Student: The target is a bacterial DUF6883 domain-containing protein, and the binder is a nanobody.

Target sequence: MNAEHAVIDPKKLAAYALDSTHPTGGHKARVFESALGYNPTNADVLAARIQEGVLSAPAKVLQANNYGQTMAVDMPILGVNGETAIVRTGWMYETDALVPRLTTIFVK

Starting design: QVQLVESGGGLVQVGGSLRLSCVVSGSDFSLHVTGWYRQAPGKRREMVADILRRGTTIYAGSVKGRFTISRDNAKKTSYLQMNNVKPEDTGVYYCRLALGKEYWGQGTQVTVSS

Co-folded model of the target and the binder:
Amino acid sequence: MNAEHAVIDPKKLAAYALDSTHPTGGHKARVFESALGYNPTNADVLAARIQEGVLSAPAKVLQANNYGQTMAVDMPILGVNGETAIVRTGWMYETDALVPRLTTIFVK
Amino acid sequence: QVQLVESGGGLVQVGGSLRLSCVVSGSDFSLHVTGWYRQAPGKRREMVADILRRGTTIYAGSVKGRFTISRDNAKKTSYLQMNNVKPEDTGVYYCRLALGKEYWGQGTQVTVSS
Repeated sequence: MNAEHAVIDPKKLAAYALDSTHPTGGHKARVFESALGYNPTNADVLAARIQEGVLSAPAKVLQANNYGQTMAVDMPILGVNGETAIVRTGWMYETDALVPRLTTIFVK
Repeated sequence: QVQLVESGGGLVQVGGSLRLSCVVSGSDFSLHVTGWYRQAPGKRREMVADILRRGTTIYAGSVKGRFTISRDNAKKTSYLQMNNVKPEDTGVYYCRLALGKEYWGQGTQVTVSS
């Protein structure tokens, strides 16, 4: 996986993965805060740690879908509270893309 | 055995400066992620700064622009330069080292007084 140029947008991370009031992702966001201390105000720290972790963790190739090839990367992520948890990240190589895009994230 | 020894803590006046050091022995320091955490009485431990594997530095929002993390691989030492300190910076500062396994120092006390 060409992880060096992986696309991680901290604003999208804050708006969806870390927003505890989000209708579909709210419970996952609450786990990020309770387990690791991440919330929208420190999404840039989480993004930087995911960027680093994806360079060193093995990717699991998943089933392709209509949009392209999907992959999962499980990585240990250090919280701002000093705790560590395994975080699953989902990635997509869209058809003909050279760079993967983060599509899902949650604490396992 | 990996050992981390923090030093440089102490009493500092509001607005002052202090430099913390963490000397590492028993490991290949250059391959590790290094960082600093702190804990104030009655509060949870919180991240202050890290240097990631590729040299990227990250900071807690409360210390950005005031604190600087650095490392000297030849001396196997991590540094935290604390400038313009505030009362809320009071706490025990812990050095952290990670390569797969995590190692923590015993901590050094920083007390900011008016």

How does the nanobody sit?

Tutor: All structures here are modelled, and every verdict on binding is a prediction from the computed interface, not a measurement. Numbering runs sequentially along each chain.

CDR2 lies along a target helix. Binder D50 forms a salt bridge with target R49, while binder L52, R53, R54 and I58 cover target A48, R49, E52 and L55. Framework K64 pairs with target D44.

Nearby, framework Y37 and M47 hydrogen-bond to the backbone of target G79 and V80, respectively. In CDR3, R96 rests against target L78, and E102 hydrogen-bonds to target T84.

Student: What does the binder swap T56->R do in CDR2?

Tutor: Predicted binding is improved. Threonine makes no lasting target contact, whereas arginine lies against target A48, probably because its long chain can reach the helix. This design becomes the parent sequence.

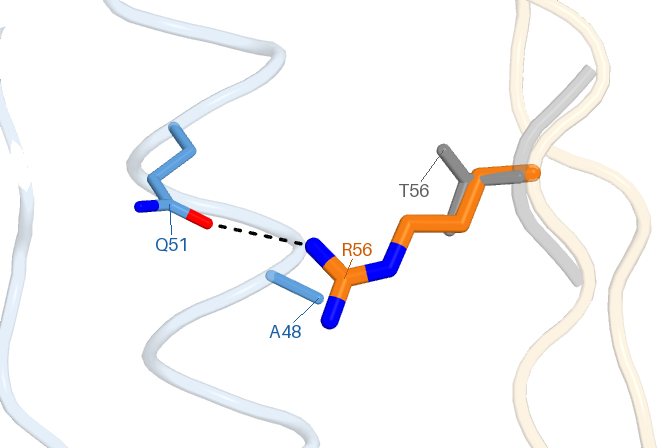
T56->R near target A48 and Q51, with the old side chain gray, the new one orange and target residues blue. These views use one predicted model apiece and draw its polar contacts as dashes; the text counts only contacts that most of the models share.

Student: And G100->V in CDR3?

Tutor: It is predicted to be strongly deleterious. The glycine has no stable target contact, yet with valine the complex cannot be modelled reliably. The loop may need a backbone shape that a branched residue resists.

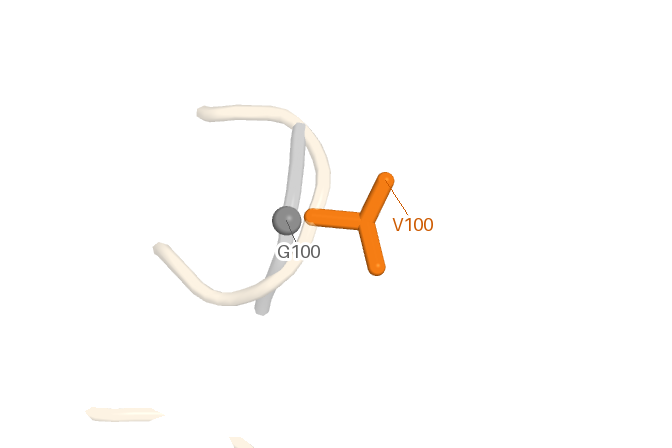
G100->V overlaid on the parent's pose, with no target residue close enough to show.

Student: What about R56->E?

Tutor: That design is inferior by the score. Glutamate only grazes target A48, where arginine nestles against it. Shorter reach may matter, as may negative charge near an already acidic helix.

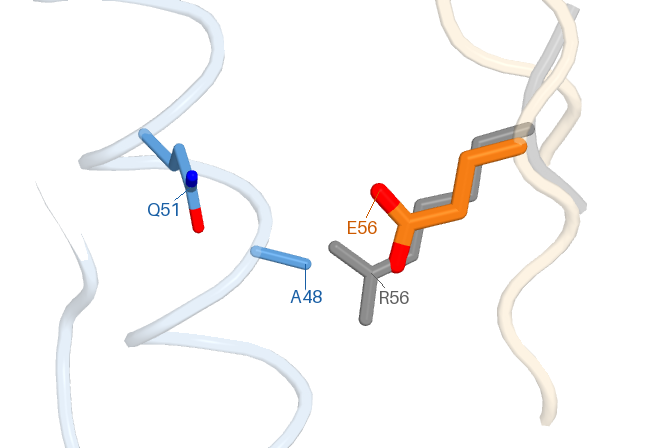
R56->E beside target A48 and Q51.

Student: And R56->A?

Tutor: Predicted binding is reduced. Alanine loses the contact with target A48, and binder Y37 loses one with target V80. Since a neutral residue also falls short, reach seems part of arginine's advantage, so R56 stays.

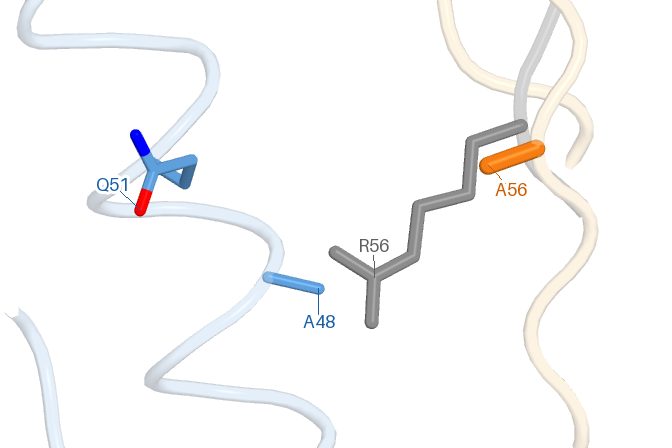
R56->A with target A48 and Q51.

Student: How does R96->G fare in CDR3?

Tutor: The swap is predicted to be deleterious. Glycine gives up arginine's contact with target L78. The hydrogen bond from binder E102 to target T84, absent in the current parent, returns but apparently cannot compensate.

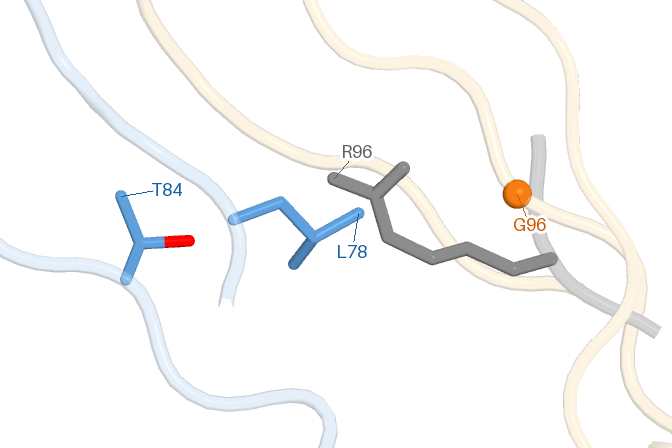
R96->G near target L78 and T84.

Student: What happens with R54->G in CDR2?

Tutor: It is inferior by the score. The contact with target L55 disappears, and binder L52 and R56 lose their hold on target E52 and A48, respectively. Glycine may loosen the whole loop.

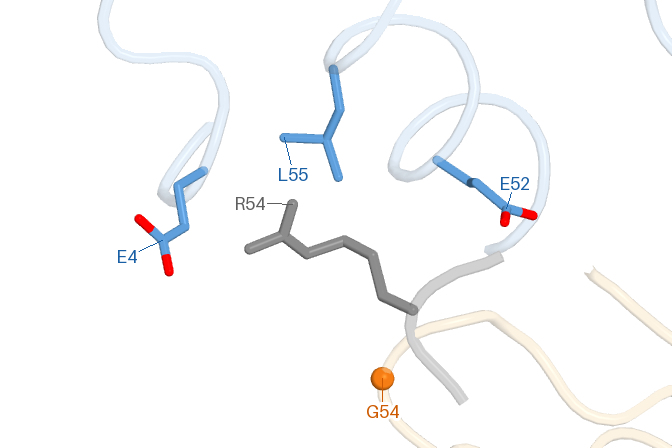
R54->G with target E4, E52 and L55.

Student: And R96->K?

Tutor: Predicted binding is sharply reduced. Arginine leans on target L78, but lysine yields no dependable pose. Positive charge alone seems insufficient, and arginine's flat, hydrogen-bonding tip may matter. The contacts do not explain why lysine fares worse than glycine.

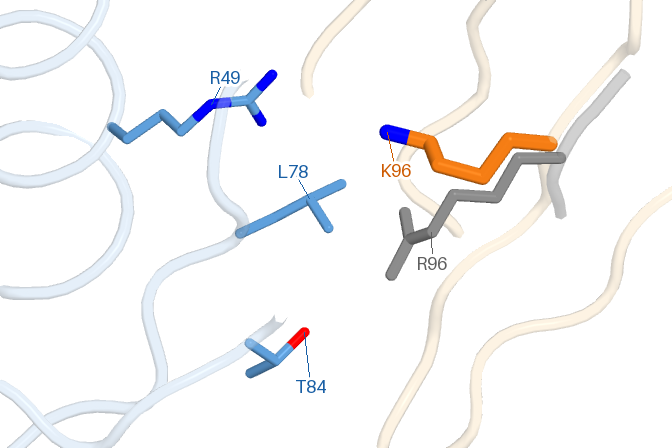
R96->K with target R49, L78 and T84.

Student: What does V33->Q do in CDR1?

Tutor: It is predicted to be beneficial, and joins R56 in the parent sequence. Neither valine nor glutamine steadily touches the target, and binder Y37 even loses its contact with target L78, so the contacts leave this gain unexplained.

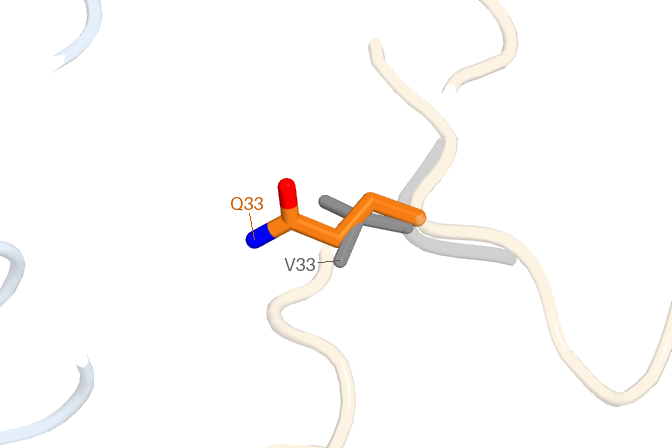
V33->Q, with no target residue near enough to draw.

Student: And next door, T34->I?

Tutor: That design is far inferior by the score. Neither residue engages the target, but binder I58 loses target R49, and framework W104 loses target G82. The bulkier isoleucine may disturb the fold that supports both patches.

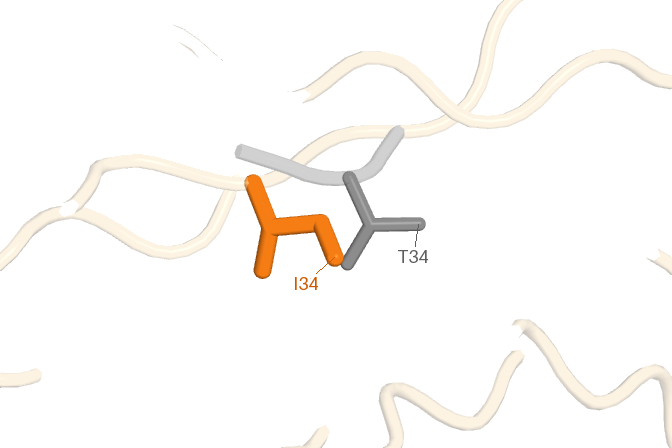
T34->I, with no target residue in drawing range.

Student: How about R54->S?

Tutor: Predicted binding is essentially unchanged. In the current parent, arginine touches target E52 and L55, forms a salt bridge with E52 and hydrogen-bonds to target S56. Serine instead makes hydrogen bonds to E52, including one involving the backbone. Taken with the glycine result, this suggests that a small polar side chain can suffice. The parent keeps R54.

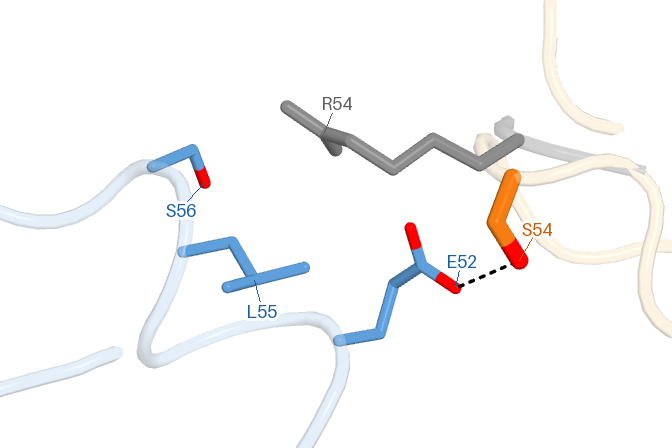
R54->S beside target E52, L55 and S56.

Student: What comes of A98->G in CDR3?

Tutor: The design is superior by the score and becomes the parent sequence. Position 98 has no persistent target contact either way, but binder L99 now settles against target P76 and L78, and binder Y37 regains L78. Glycine's flexibility plausibly lets the loop fit that hydrophobic strand.

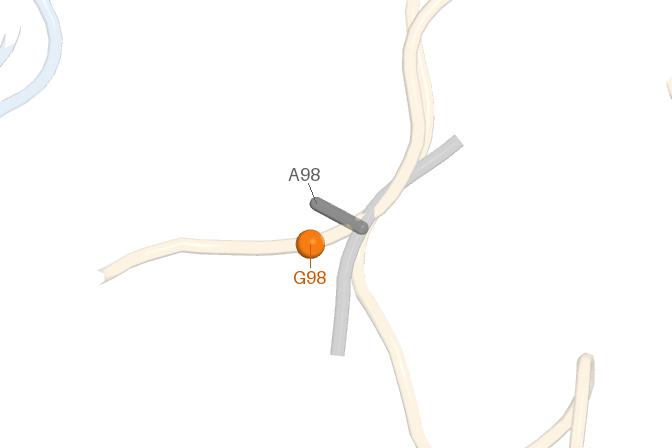
A98->G, with no target residue close enough to appear.

Student: Then L99->V?

Tutor: The swap is predicted to be neutral. Valine keeps target P76 but loses L78, while binder R53 and R54 lose hydrogen bonds to target E52 and S56, respectively. A smaller hydrophobic residue seems adequate, though L99 is retained.

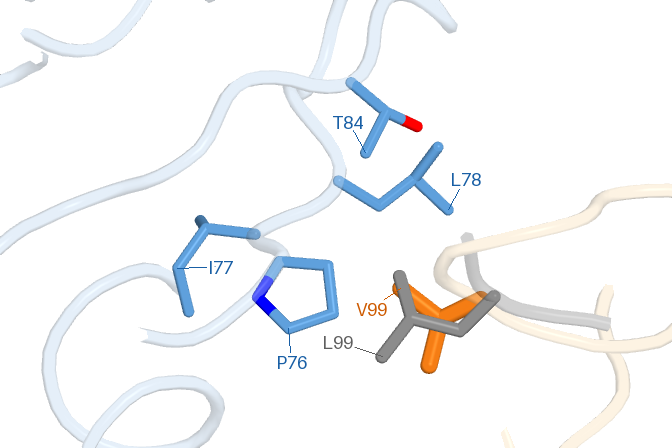
L99->V with target P76, I77, L78 and T84.

Student: What about L52->E in CDR2?

Tutor: Predicted binding is greatly reduced. Leucine lies against target A48 and E52, whereas the new glutamate puts a negative charge beside that target glutamate. Binder R53 and R54 lose their backbone hydrogen bonds to it, and fresh contacts from binder I58 to target V45 and A48 do not make up the loss. Repulsion and lost hydrophobic packing probably both contribute.

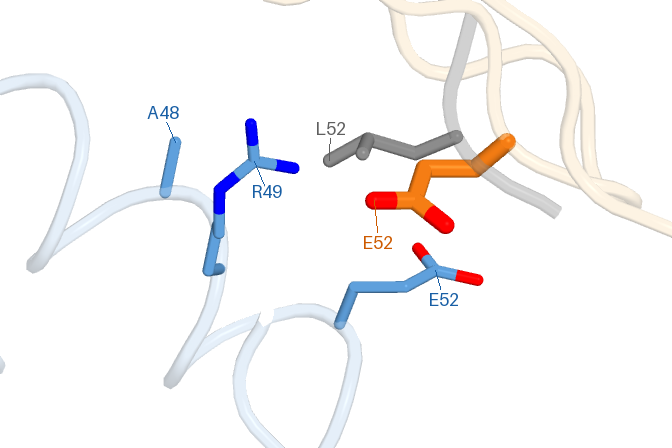
Binder L52->E facing target A48, R49 and E52.

Student: And S30->D in CDR1?

Tutor: Predicted binding is about the same. Neither side chain holds a target contact, which may be why the added charge is tolerated. The parent keeps serine.

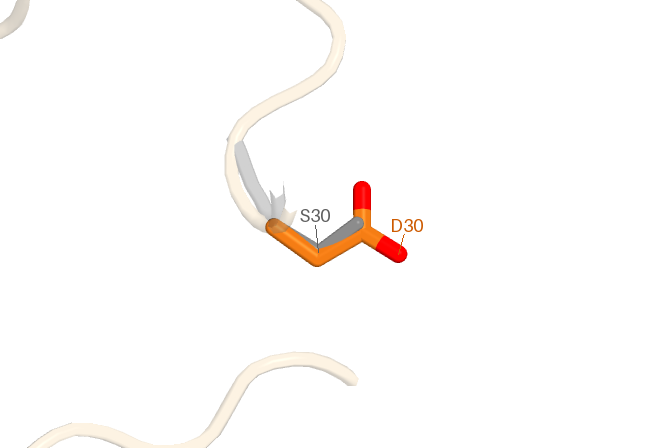
S30->D, with no target residue close enough to draw.

Student: What does Y59->W do in CDR2?

Tutor: It is roughly level by the score, so tyrosine stays. Both rings merely brush target V45. The salt bridge from binder K64 to target D44 is lost, suggesting that this pair is dispensable here.

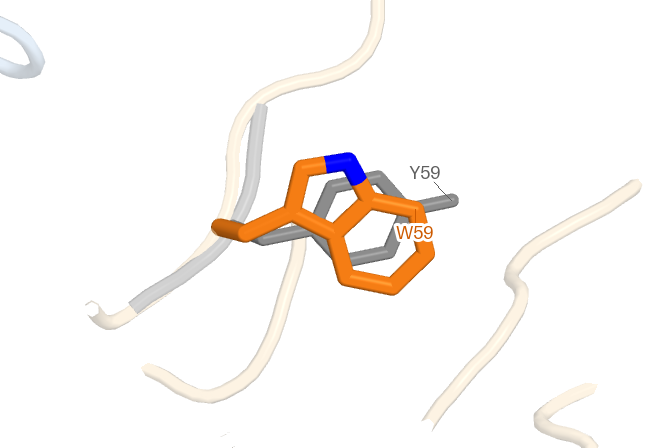
Y59->W, with no target residue near enough to show.

Student: And L52->K?

Tutor: It is predicted to be severely deleterious. Leucine's fit against target A48 and E52 gives way to a complex with no trustworthy pose. Lysine could in principle pair with the target glutamate, but both charges fare badly here, suggesting that the site needs hydrophobic packing.

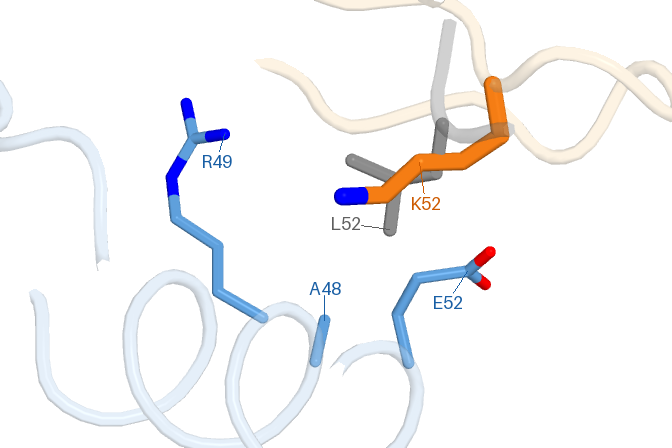
Binder L52->K overlaid on the parent's pose, with target A48, R49 and E52.

Student: Which design comes out best overall?

Tutor: The one carrying T56->R, V33->Q and A98->G. Its predicted binding is greatly improved over the start, and its interface is modelled with confidence.

Final design: QVQLVESGGGLVQVGGSLRLSCVVSGSDFSLHQTGWYRQAPGKRREMVADILRRGRTIYAGSVKGRFTISRDNAKKTSYLQMNNVKPEDTGVYYCRLGLGKEYWGQGTQVTVSS

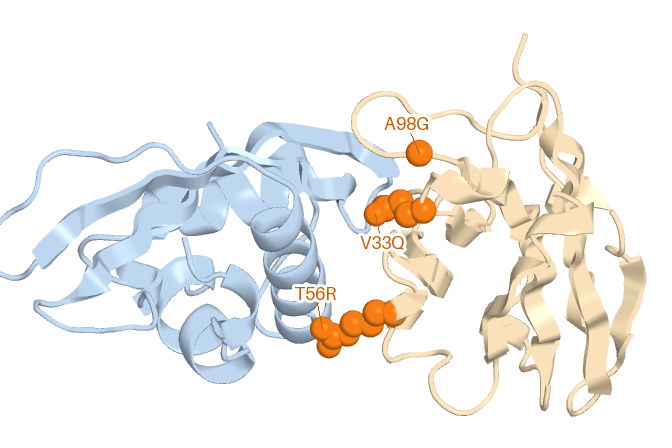
The whole final complex, with the target pale blue, the binder pale orange and the changed side chains as orange spheres.

Student: So what does this target want from a binder?

Tutor: The predictions favor covering two patches. Along the helix, they favor hydrophobic leucine at binder position 52, against target A48 and E52. Position 56 does best with arginine, which reaches target A48 and, in the final design, hydrogen-bonds to target Q51. Position 54 suits a side chain that can hydrogen-bond to target E52, either arginine or serine. Binder D50 pairs with target R49, though no swap tests it.

On the target's strands and loop, from P76 to T84, they favor arginine at binder position 96 and leucine or valine at 99, alongside the untested framework contacts of Y37 and M47. Away from direct contact, they prefer glycine at binder 98 and 100, glutamine at 33 and threonine at 34.

The binder swaps to avoid, by these predictions, are either charge at 52, glycine at 54, shorter residues at 56, lysine or glycine at 96, and added bulk at 34 or 100.